# Fitting a Minibinder to a Salmonella Decoration Protein

A phenylalanine sits beside a valine on a helix of the decoration protein from Salmonella enterica, the target in this design problem. Nearby strands add further nonpolar side chains, and polar and charged residues complete the site.

The target sequence is: MANPNFSPSWPLYKDADGVNVSALPIKAIKYANDGSANAEFDGPYADQYMSAQTVAVFKTEVGGYLFRSQYGELLYMSKTAFEANYTSASGSVANAETADK

The starting minibinder, 94 residues long, is: QSSSSFYFSREEQLELIEKLIRIVEKNPSLAEKVRIRLFGMDHPLDKVSPDEVREEALDSLQKWRDGIKAGNSEFMSQMQANRYTVQKIIAEAQ

The predicted pose of the binder on its target:
């Protein structure tokens, strides 16, 4: 059995320039009294803390994406913004999504 | 050599935020797009007046601007991450 602190790497996405990010869509949010929150994900991924400032400014919500900068900073994008700029590098890509055969 | 080709300077980010603020003040439909595309709101918008949508977007933009002005690296990195969406909204307003 895996140790209790197991947390796999987040799925990869890439932008139009080919730059990879690792990101997860938020499935649920538990708010604390100080306005900070913990984001919960589908799958075996550990919960992710979000500061009260991030929540208040960016209006983090279920369906939005959390991703990490190259410096380890946690960033947020709305679902609409993220999906306009990034595509899954490991999703269920079918040939109907213009895969070359 | 030049890092500015990949990364907006703080002054450029402040200019972009000021343009967004003016757009939100003038254009209710673009204020809704700013709220949805940049800040992501999934609770019922049909129970919020157009003025409340505009006020929420302005509040977020002003706080973002203040963080960039103060040199907050998270808010500057957020502008970098959203640069294409910001530029698209500004272009649509022209």
């Amino acid at each position: 059995m895996a140790n209790p602190n197991f947390s796999p790497s987040w799925p990869l996405y890439k932008d139009a320039d080919g730059v990879n990010v690792s990101a997860l869509p938020i499935k649920a949010i538990k708010y604390a009294n100080d306005g900070s929150a913990n984001a919960e994900f589908d799958g075996p991924y550990a919960d992710q803390y979000m500061s009260a400032q991030t929540v208040a400014v960016f209006k983090t919500e279920v369906g939005g994406y959390l991703f990490r900068s190259q410096y380890g900073e946690l960033l947020y994008m709305s679902k609409t913004a993220f999906e306009a700029n990034y595509t899954s590098a490991s999703g269920s890509v079918a040939n109907a999504e213009t895969a070359d055969k | 050599q030049s890092s500015s080709s990949f990364y907006f300077s703080r002054e450029e980010q402040l200019e972009l935020i000021e343009k967004l603020i003016r757009i939100v003040e003038k254009n209710p439909s673009l204020a809704e797009k700013v709220r949805i595309r940049l800040f992501g709101m999934d609770h019922p918008l049909d129970k919020v007046s157009p003025d409340e949508v505009r006020e929420e977007a302005l509040d977020s933009l002003q706080k973002w601007r203040d963080g960039i002005k103060a040199g907050n690296s998270e808010f500057m990195s957020q502008m970098q991450a959203n640069r294409y969406t910001v530029q698209k909204i500004i272009a649509e307003a022209q």

Nothing here is measured in a laboratory: every structure and every outcome is a computed prediction.

At the start, binder Phe39 on helix 2, Trp64 on helix 3, and Phe75 and Gln78 on helix 4 all meet that phenylalanine, target Phe58. Helix 4 also reaches the target's strand residues Phe67, Glu73 and Leu75. Each step makes one or more swaps in the template, meaning the best design so far, and a variant replaces the template only when it is predicted to bind better.

## Polar contacts and the rim

Step 1. The thing to know about S60R is that it is predicted to weaken the interaction with the target. Binder Ser60, on helix 3, hydrogen bonds to the backbone of target Val57. With arginine there, the binder cannot be placed with confidence. A plausible inference is that so close an approach to the target backbone suits a short hydroxyl side chain better than a long, charged one.

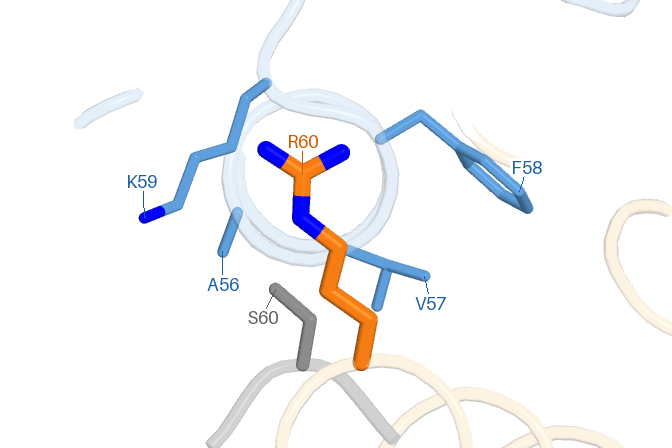
S60R is shown near target Ala56, Val57, Phe58 and Lys59, with the old side chain in gray, the new one in orange and the target's residues in blue. Each close-up shows one of several predicted models, with close polar atoms joined by dashes; the discussion ignores those that don't recur across predictions.

Step 2. Taken alone, the R83A variant is expected to bind the target less tightly than the template. Binder Arg83, on helix 4, only grazes target Asp17, and the alanine variant yields no reliable complex. Loss of a longer-range charge attraction is conceivable, but so faint a contact does not explain the result.

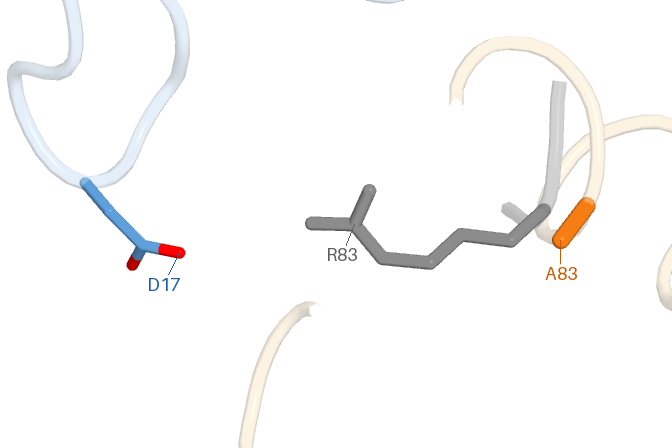
R83A is shown with target Asp17.

Step 3. In the presence of K63F/E74D/S77K, predicted binding appears greatly diminished. In the template, binder Lys63 on helix 3 rests against target Val57, while Glu74 and Ser77 on helix 4 hydrogen bond to target Thr54 and Glu73, respectively. Aspartate may be too short to reach its partner and lysine too long to replace serine, but the variant's placement is uncertain and no swap can be singled out.

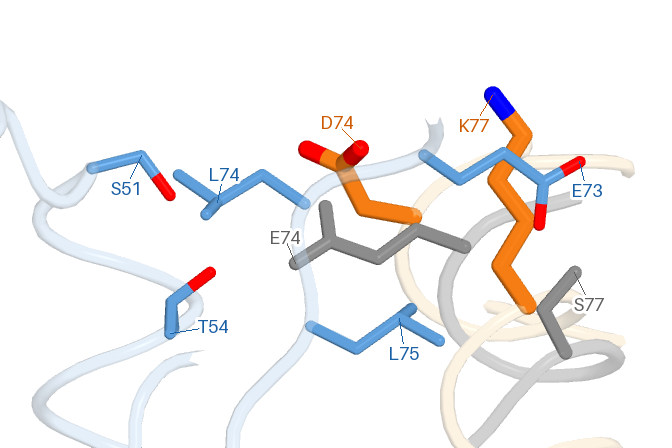
S77K and E74D are shown with target Ser51, Thr54, Glu73 and Leu75.

Step 4. Relative to the template, G40Y/D59Q/A81V is predicted to bind far worse. The binder's loop residue Gly40 brushes target Glu61 and Ser78, Asp59 on helix 3 brushes target Lys59, and Ala81 on helix 4 lies against target Phe67. No dependable arrangement emerges for the variant. Enlarging the glycine and alanine could crowd the interface, and glutamine removes a negative charge near a lysine, but these possibilities cannot be separated.

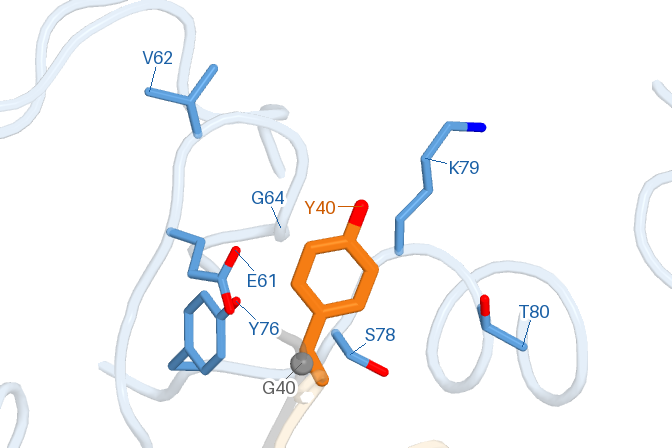
G40Y is shown among target residues including Glu61, Tyr76, Ser78 and Lys79.

## The patch around target Val57 and Phe58

Step 5. The thing to know about Q1I/H43K/F75M is that it strengthens the modelled interaction, so this variant becomes the template. On helix 4, binder Met75 covers target Gln53, Val57 and Phe58, just as phenylalanine does. In the binder's loops, position 1 has no lasting contact before or after, and Lys43 gives up histidine's faint touch on target Glu61.

Elsewhere, binder Phe39 gains contact with target Val57, while binder Lys63 leaves that valine and approaches the like-charged target Lys59. Flexible, nonpolar methionine may fit the patch more readily than a rigid ring, although the gain belongs to the three swaps together.

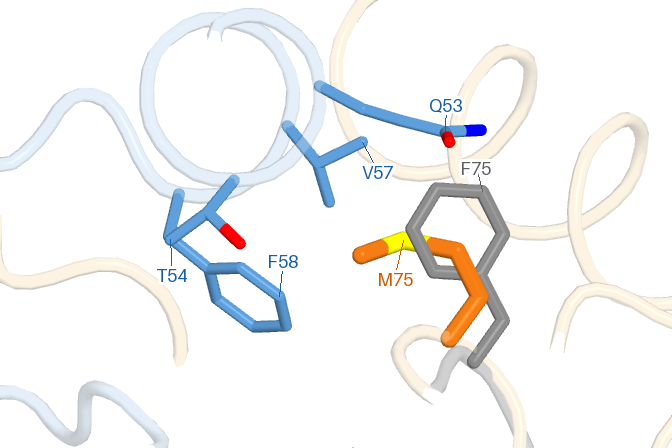
F75M is shown with target Gln53, Thr54, Val57 and Phe58.

Step 6. Taken as a whole, the F6R/W64M/N82L variant is expected to bind less tightly than the template. Binder position 6, in a loop, has no steady partner in either form. Met64 retains tryptophan's contacts with target Val57 and Phe58, and Leu82 on helix 4 settles against Phe58, which asparagine only skims. However, hydrogen bonds from the binder to target Ser78 and from binder Ser73 to target Glu73 disappear. Methionine may cover the patch less fully than the broad indole ring, though its effect is not isolated.

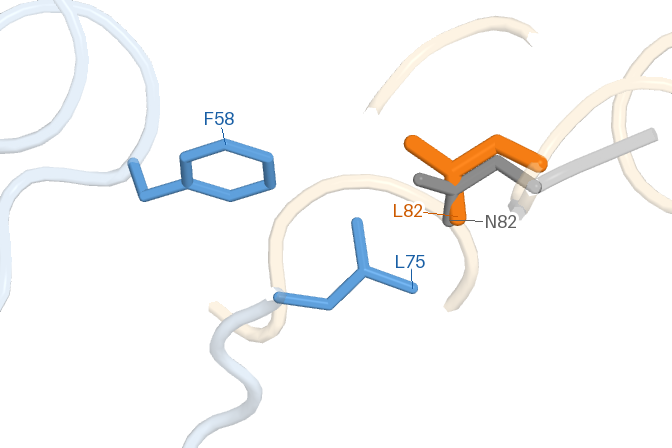
N82L is shown with target Phe58 and Leu75, the old binder being laid onto the new pose.

Step 7. In the presence of M75N, computed binding appears diminished. Binder Asn75 touches and hydrogen bonds to target Gln53 but loses methionine's contacts with Val57 and Phe58. The binder shifts, and its Arg37 and Asn72 lose hydrogen bonds to target Ser78 and Gln53. The new polar bond seemingly does not repay the loss of nonpolar cover.

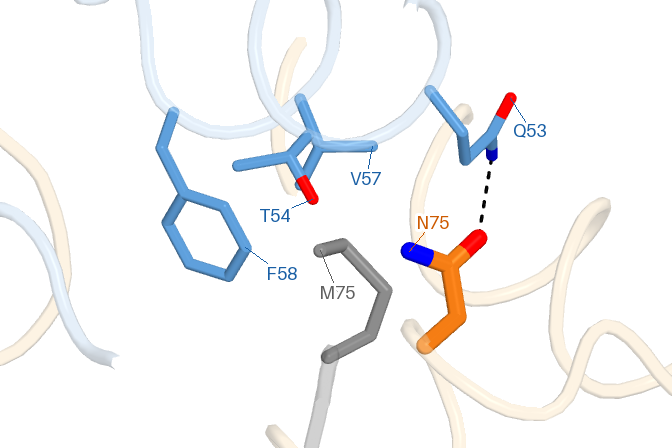
M75N is shown with target Gln53, Thr54, Val57 and Phe58.

Step 8. Relative to the template, L38F is predicted to bind worse. At this position on binder helix 2, leucine and phenylalanine alike only skim target Phe58 and Ser78. The adjoining binder loop gains backbone hydrogen bonds to target Phe58 and Glu61, but binder Phe39 comes away from target Val57, and binder Met41 from target Lys59. The ring may disturb its neighbours while adding little packing of its own.

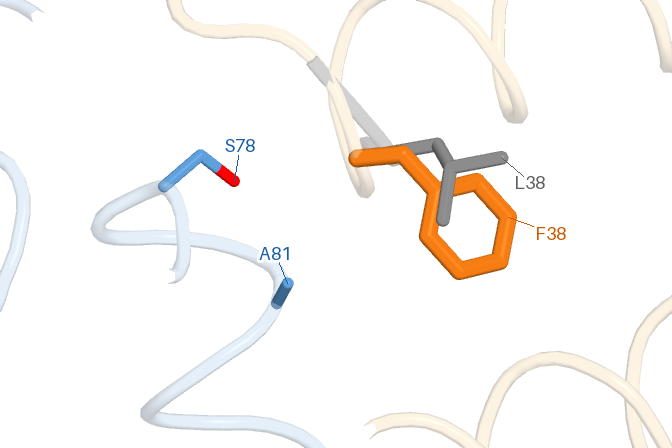
L38F is shown with target Ser78 and Ala81.

Step 9. The thing to know about F39H is that it weakens the predicted interaction. Binder Phe39 lies against both target Val57 and Phe58, whereas histidine keeps only Phe58. Binder Ile36 gains contacts, but Met41, Ser77 and Tyr84 lose packing against the target. A smaller, more polar ring is probably a poorer match for this hydrophobic surface.

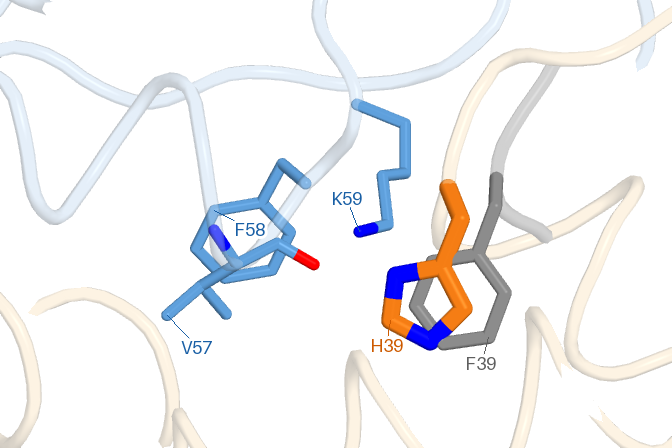
F39H is shown with target Val57, Phe58 and Lys59.

Step 10. Taken alone, the M75R variant is expected to bind far less tightly than the template. Binder Met75 sits on target Gln53, Val57 and Phe58, and with arginine no trustworthy complex is found. Burying a charge against nonpolar groups means stripping away its water with little in return. Together with step 7, this suggests that position 75 needs a hydrophobic side chain.

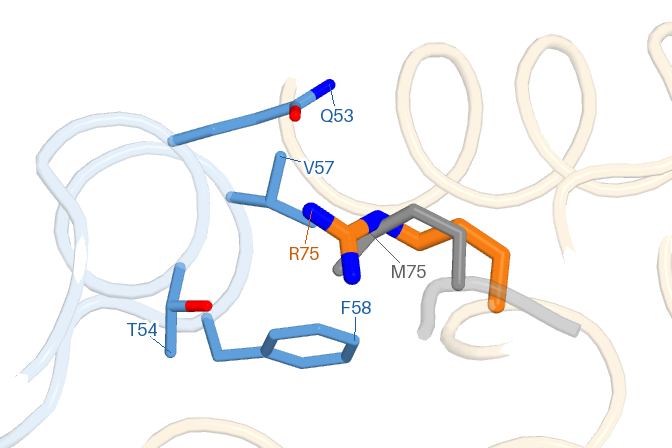
M75R is shown with target Gln53, Thr54, Val57 and Phe58.

Step 11. In the presence of G67F, predicted binding appears enhanced, and the swap joins the template. Binder Gly67, on helix 3, scarcely reaches target Gln53, whereas the new ring lies against both Gln53 and Val57. Binder Glu74 gains a hydrogen bond to target Gln53 as binder Asn72 loses one, and binder Met75 extends onto target Thr54. The ring probably fills vacant space beside the hydrophobic patch, and replacing glycine may also steady the helix.

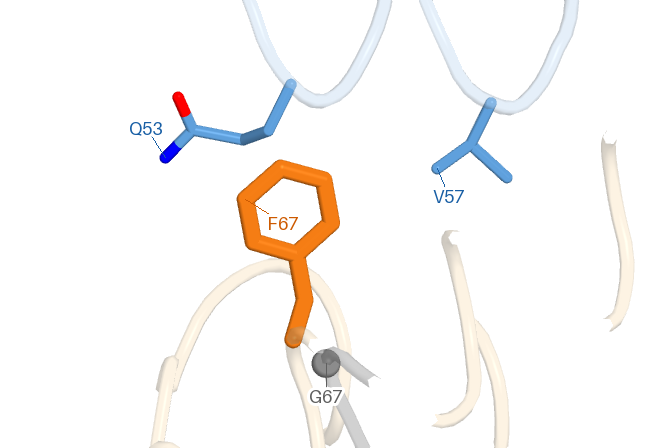
G67F is shown with target Gln53 and Val57.

Step 12. Relative to the template, S60R/W64M/N82L is predicted to bind far worse. Binder Ser60 now hydrogen bonds to target Lys59 as well as to the Val57 backbone. Arginine bonds to the backbone of target Ala56 and Val57 but brings its positive charge close to Lys59. Binder Met64 hardly reaches target Val57 and Phe58, which tryptophan covers, while binder Leu82 gains packing against target Phe58 and Met77. Charge repulsion and thinner cover at position 64 may both contribute.

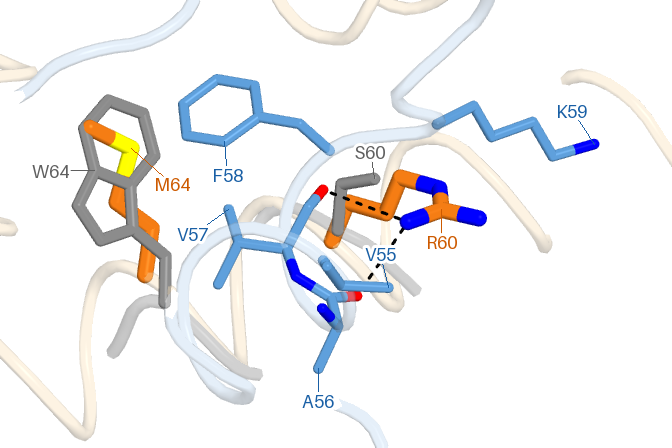
S60R and W64M are shown with target Ala56, Val57, Phe58 and Lys59.

Step 13. The thing to know about F39W is that it greatly weakens the modelled interaction. Binder Trp39 keeps the contact with target Phe58 and adds hydrogen bonds to the Val57 backbone and, through its own backbone, to target Ser78. Farther away, binder Ala81 loses contact with target Phe67. These changes do not account for so large a drop, although the bigger ring may alter how the binder seats.

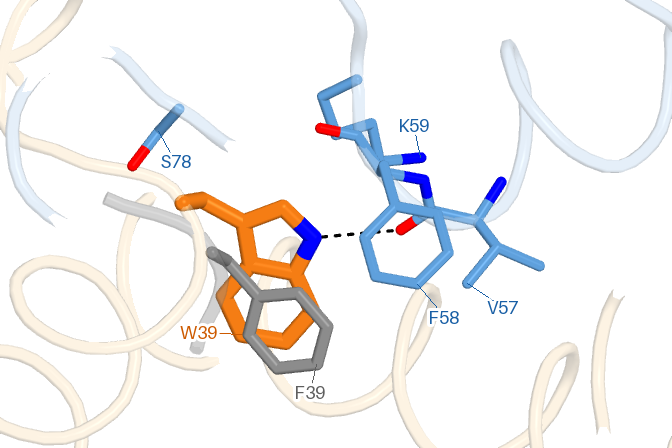
F39W is shown with target Val57, Phe58, Lys59 and Ser78.

## The target's strands and loops, and the patch beside them

Step 14. Taken alone, the S77T variant is expected to bind less tightly than the template. Binder Ser77 hydrogen bonds to target Glu73, while threonine rests against Glu73 and Leu75 without that bond. Both side chains carry a hydroxyl, so the added methyl group may keep it from pointing toward the carboxylate.

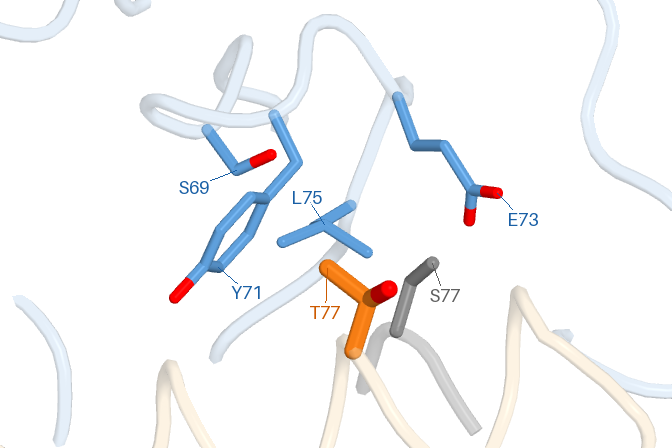
S77T is shown with target Ser69, Tyr71, Glu73 and Leu75.

Step 15. In the presence of F39M/W64F/M75E, computed binding appears sharply diminished. All three binder positions touch target Phe58 in the template, and the variant has no well-defined placement. Glutamate at 75 puts a charge where arginine also fares poorly, but the smaller side chains at 39 and 64 may share the responsibility.

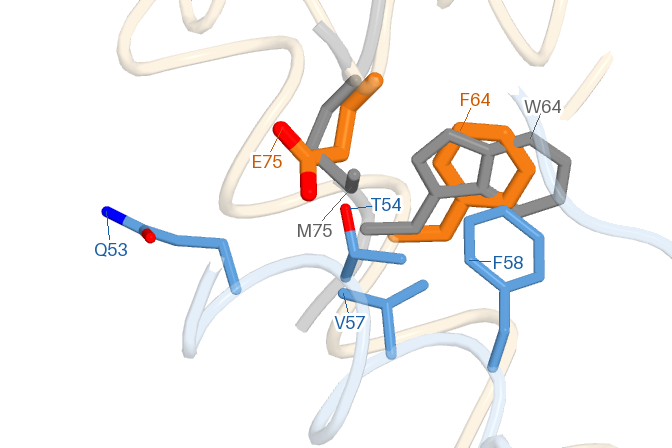
M75E and W64F are shown with target Gln53, Thr54, Val57 and Phe58.

Step 16. Relative to the template, Y7N/L38E/N72L is predicted to bind worse. In the binder's loops, Asn7 loses tyrosine's hydrogen bond to target Tyr71, while Leu72 makes fuller contact with target Gln53. Binder Glu38 grazes target Lys79 in place of Phe58, Ser78 and Ala81, and neighbouring Phe39 comes off target Phe58. These losses may outweigh new helix 4 contacts with target Leu75 and Asn85, but no single swap is shown to be the cause.

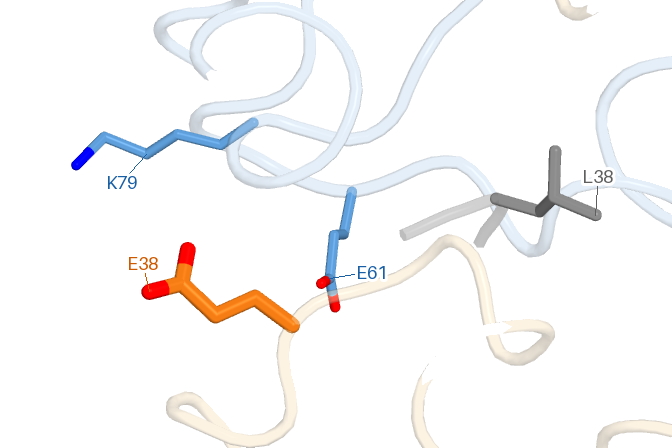
L38E is shown with target Glu61 and Lys79, the old binder being laid onto the new pose.

Step 17. The thing to know about N27S/Q78N/Y84R is that it strengthens the predicted interaction, and all three swaps enter the template. On helix 4, binder Tyr84 has no steady partner by this stage, whereas arginine forms salt bridges with target Asp15 and Asp17. Binder Asn78 keeps glutamine's packing against target Phe58 and Leu75 but loses its hydrogen bond to the target's Tyr76 backbone. Binder loop position 27 makes no lasting contact either way. Charge pairing is the likeliest source of the gain, although Y84R is not tested alone.

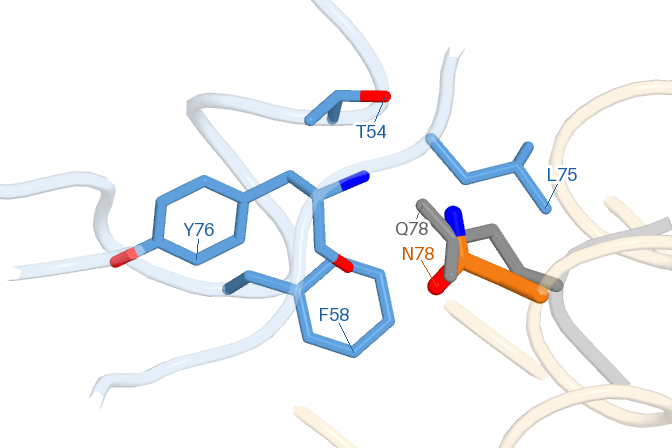
Q78N is shown with target Thr54, Phe58, Leu75 and Tyr76.

Step 18. Taken as a whole, the S60R/W64M/S77A variant is expected to bind far less tightly than the template. Binder Arg60 trades serine's hydrogen bonds for a bond to the backbone of target Phe58 and again lies against the like-charged Lys59. Binder Met64 keeps contact with target Val57 and Phe58, and Ala77 still touches target Leu75 but cannot hydrogen bond to Glu73. Repulsion and the missing hydroxyls offer an explanation consistent with steps 1 and 14.

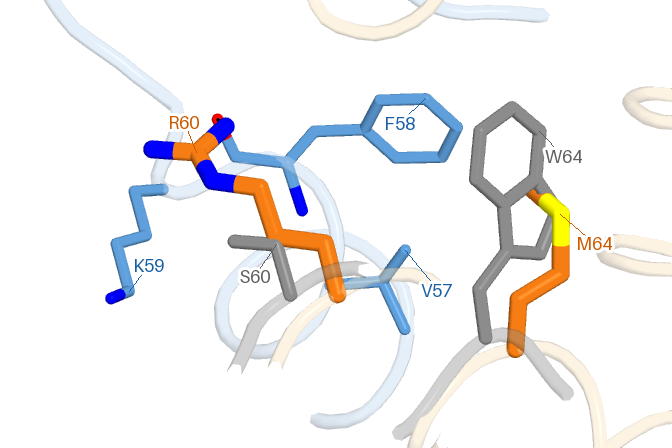
S60R and W64M are shown with target Val57, Phe58 and Lys59.

## The whole interface

The best design overall is the template from step 17, which is predicted to bind far better than the starting design. It carries Q1I/N27S/H43K/G67F/F75M/Q78N/Y84R, accumulated in steps 5, 11 and 17.

Its sequence is: ISSSSFYFSREEQLELIEKLIRIVEKSPSLAEKVRIRLFGMDKPLDKVSPDEVREEALDSLQKWRDFIKAGNSEMMSNMQANRRTVQKIIAEAQ

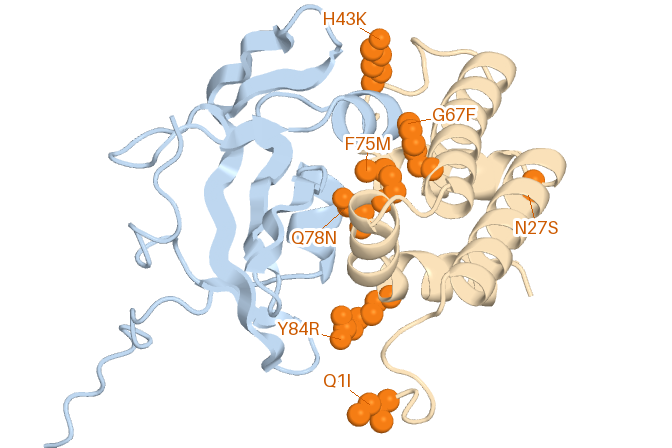
The whole final complex is shown with the target in pale blue, the binder in pale orange and the side chains that differ from the start as orange spheres.

The predictions favor a binder that surrounds target Val57 and Phe58 with nonpolar side chains of suitable size: phenylalanine at binder positions 39 and 67, methionine at 75 and tryptophan at 64. Single swaps support the choices at 39 and 67 and the need for a nonpolar residue at 75, while the case for Trp64 rests on combined swaps.

Around this core, they favor serine at binder position 60, bonding to target Lys59 and the Val57 backbone, and serine at 77, bonding to target Glu73. Binder Arg83 is worth keeping, though the reason is unclear. With less certainty, they favor arginine at 84 opposite target Asp15 and Asp17, tyrosine at 7 beside target Tyr71, and small residues at 40 and 81.

The predictions disfavor polar or charged side chains at binder position 75, histidine or tryptophan at 39, phenylalanine at 38, arginine at 60, and even the modest extra bulk of threonine at 77. In particular, they argue against giving up nonpolar cover of target Val57 and Phe58 in exchange for a new hydrogen bond.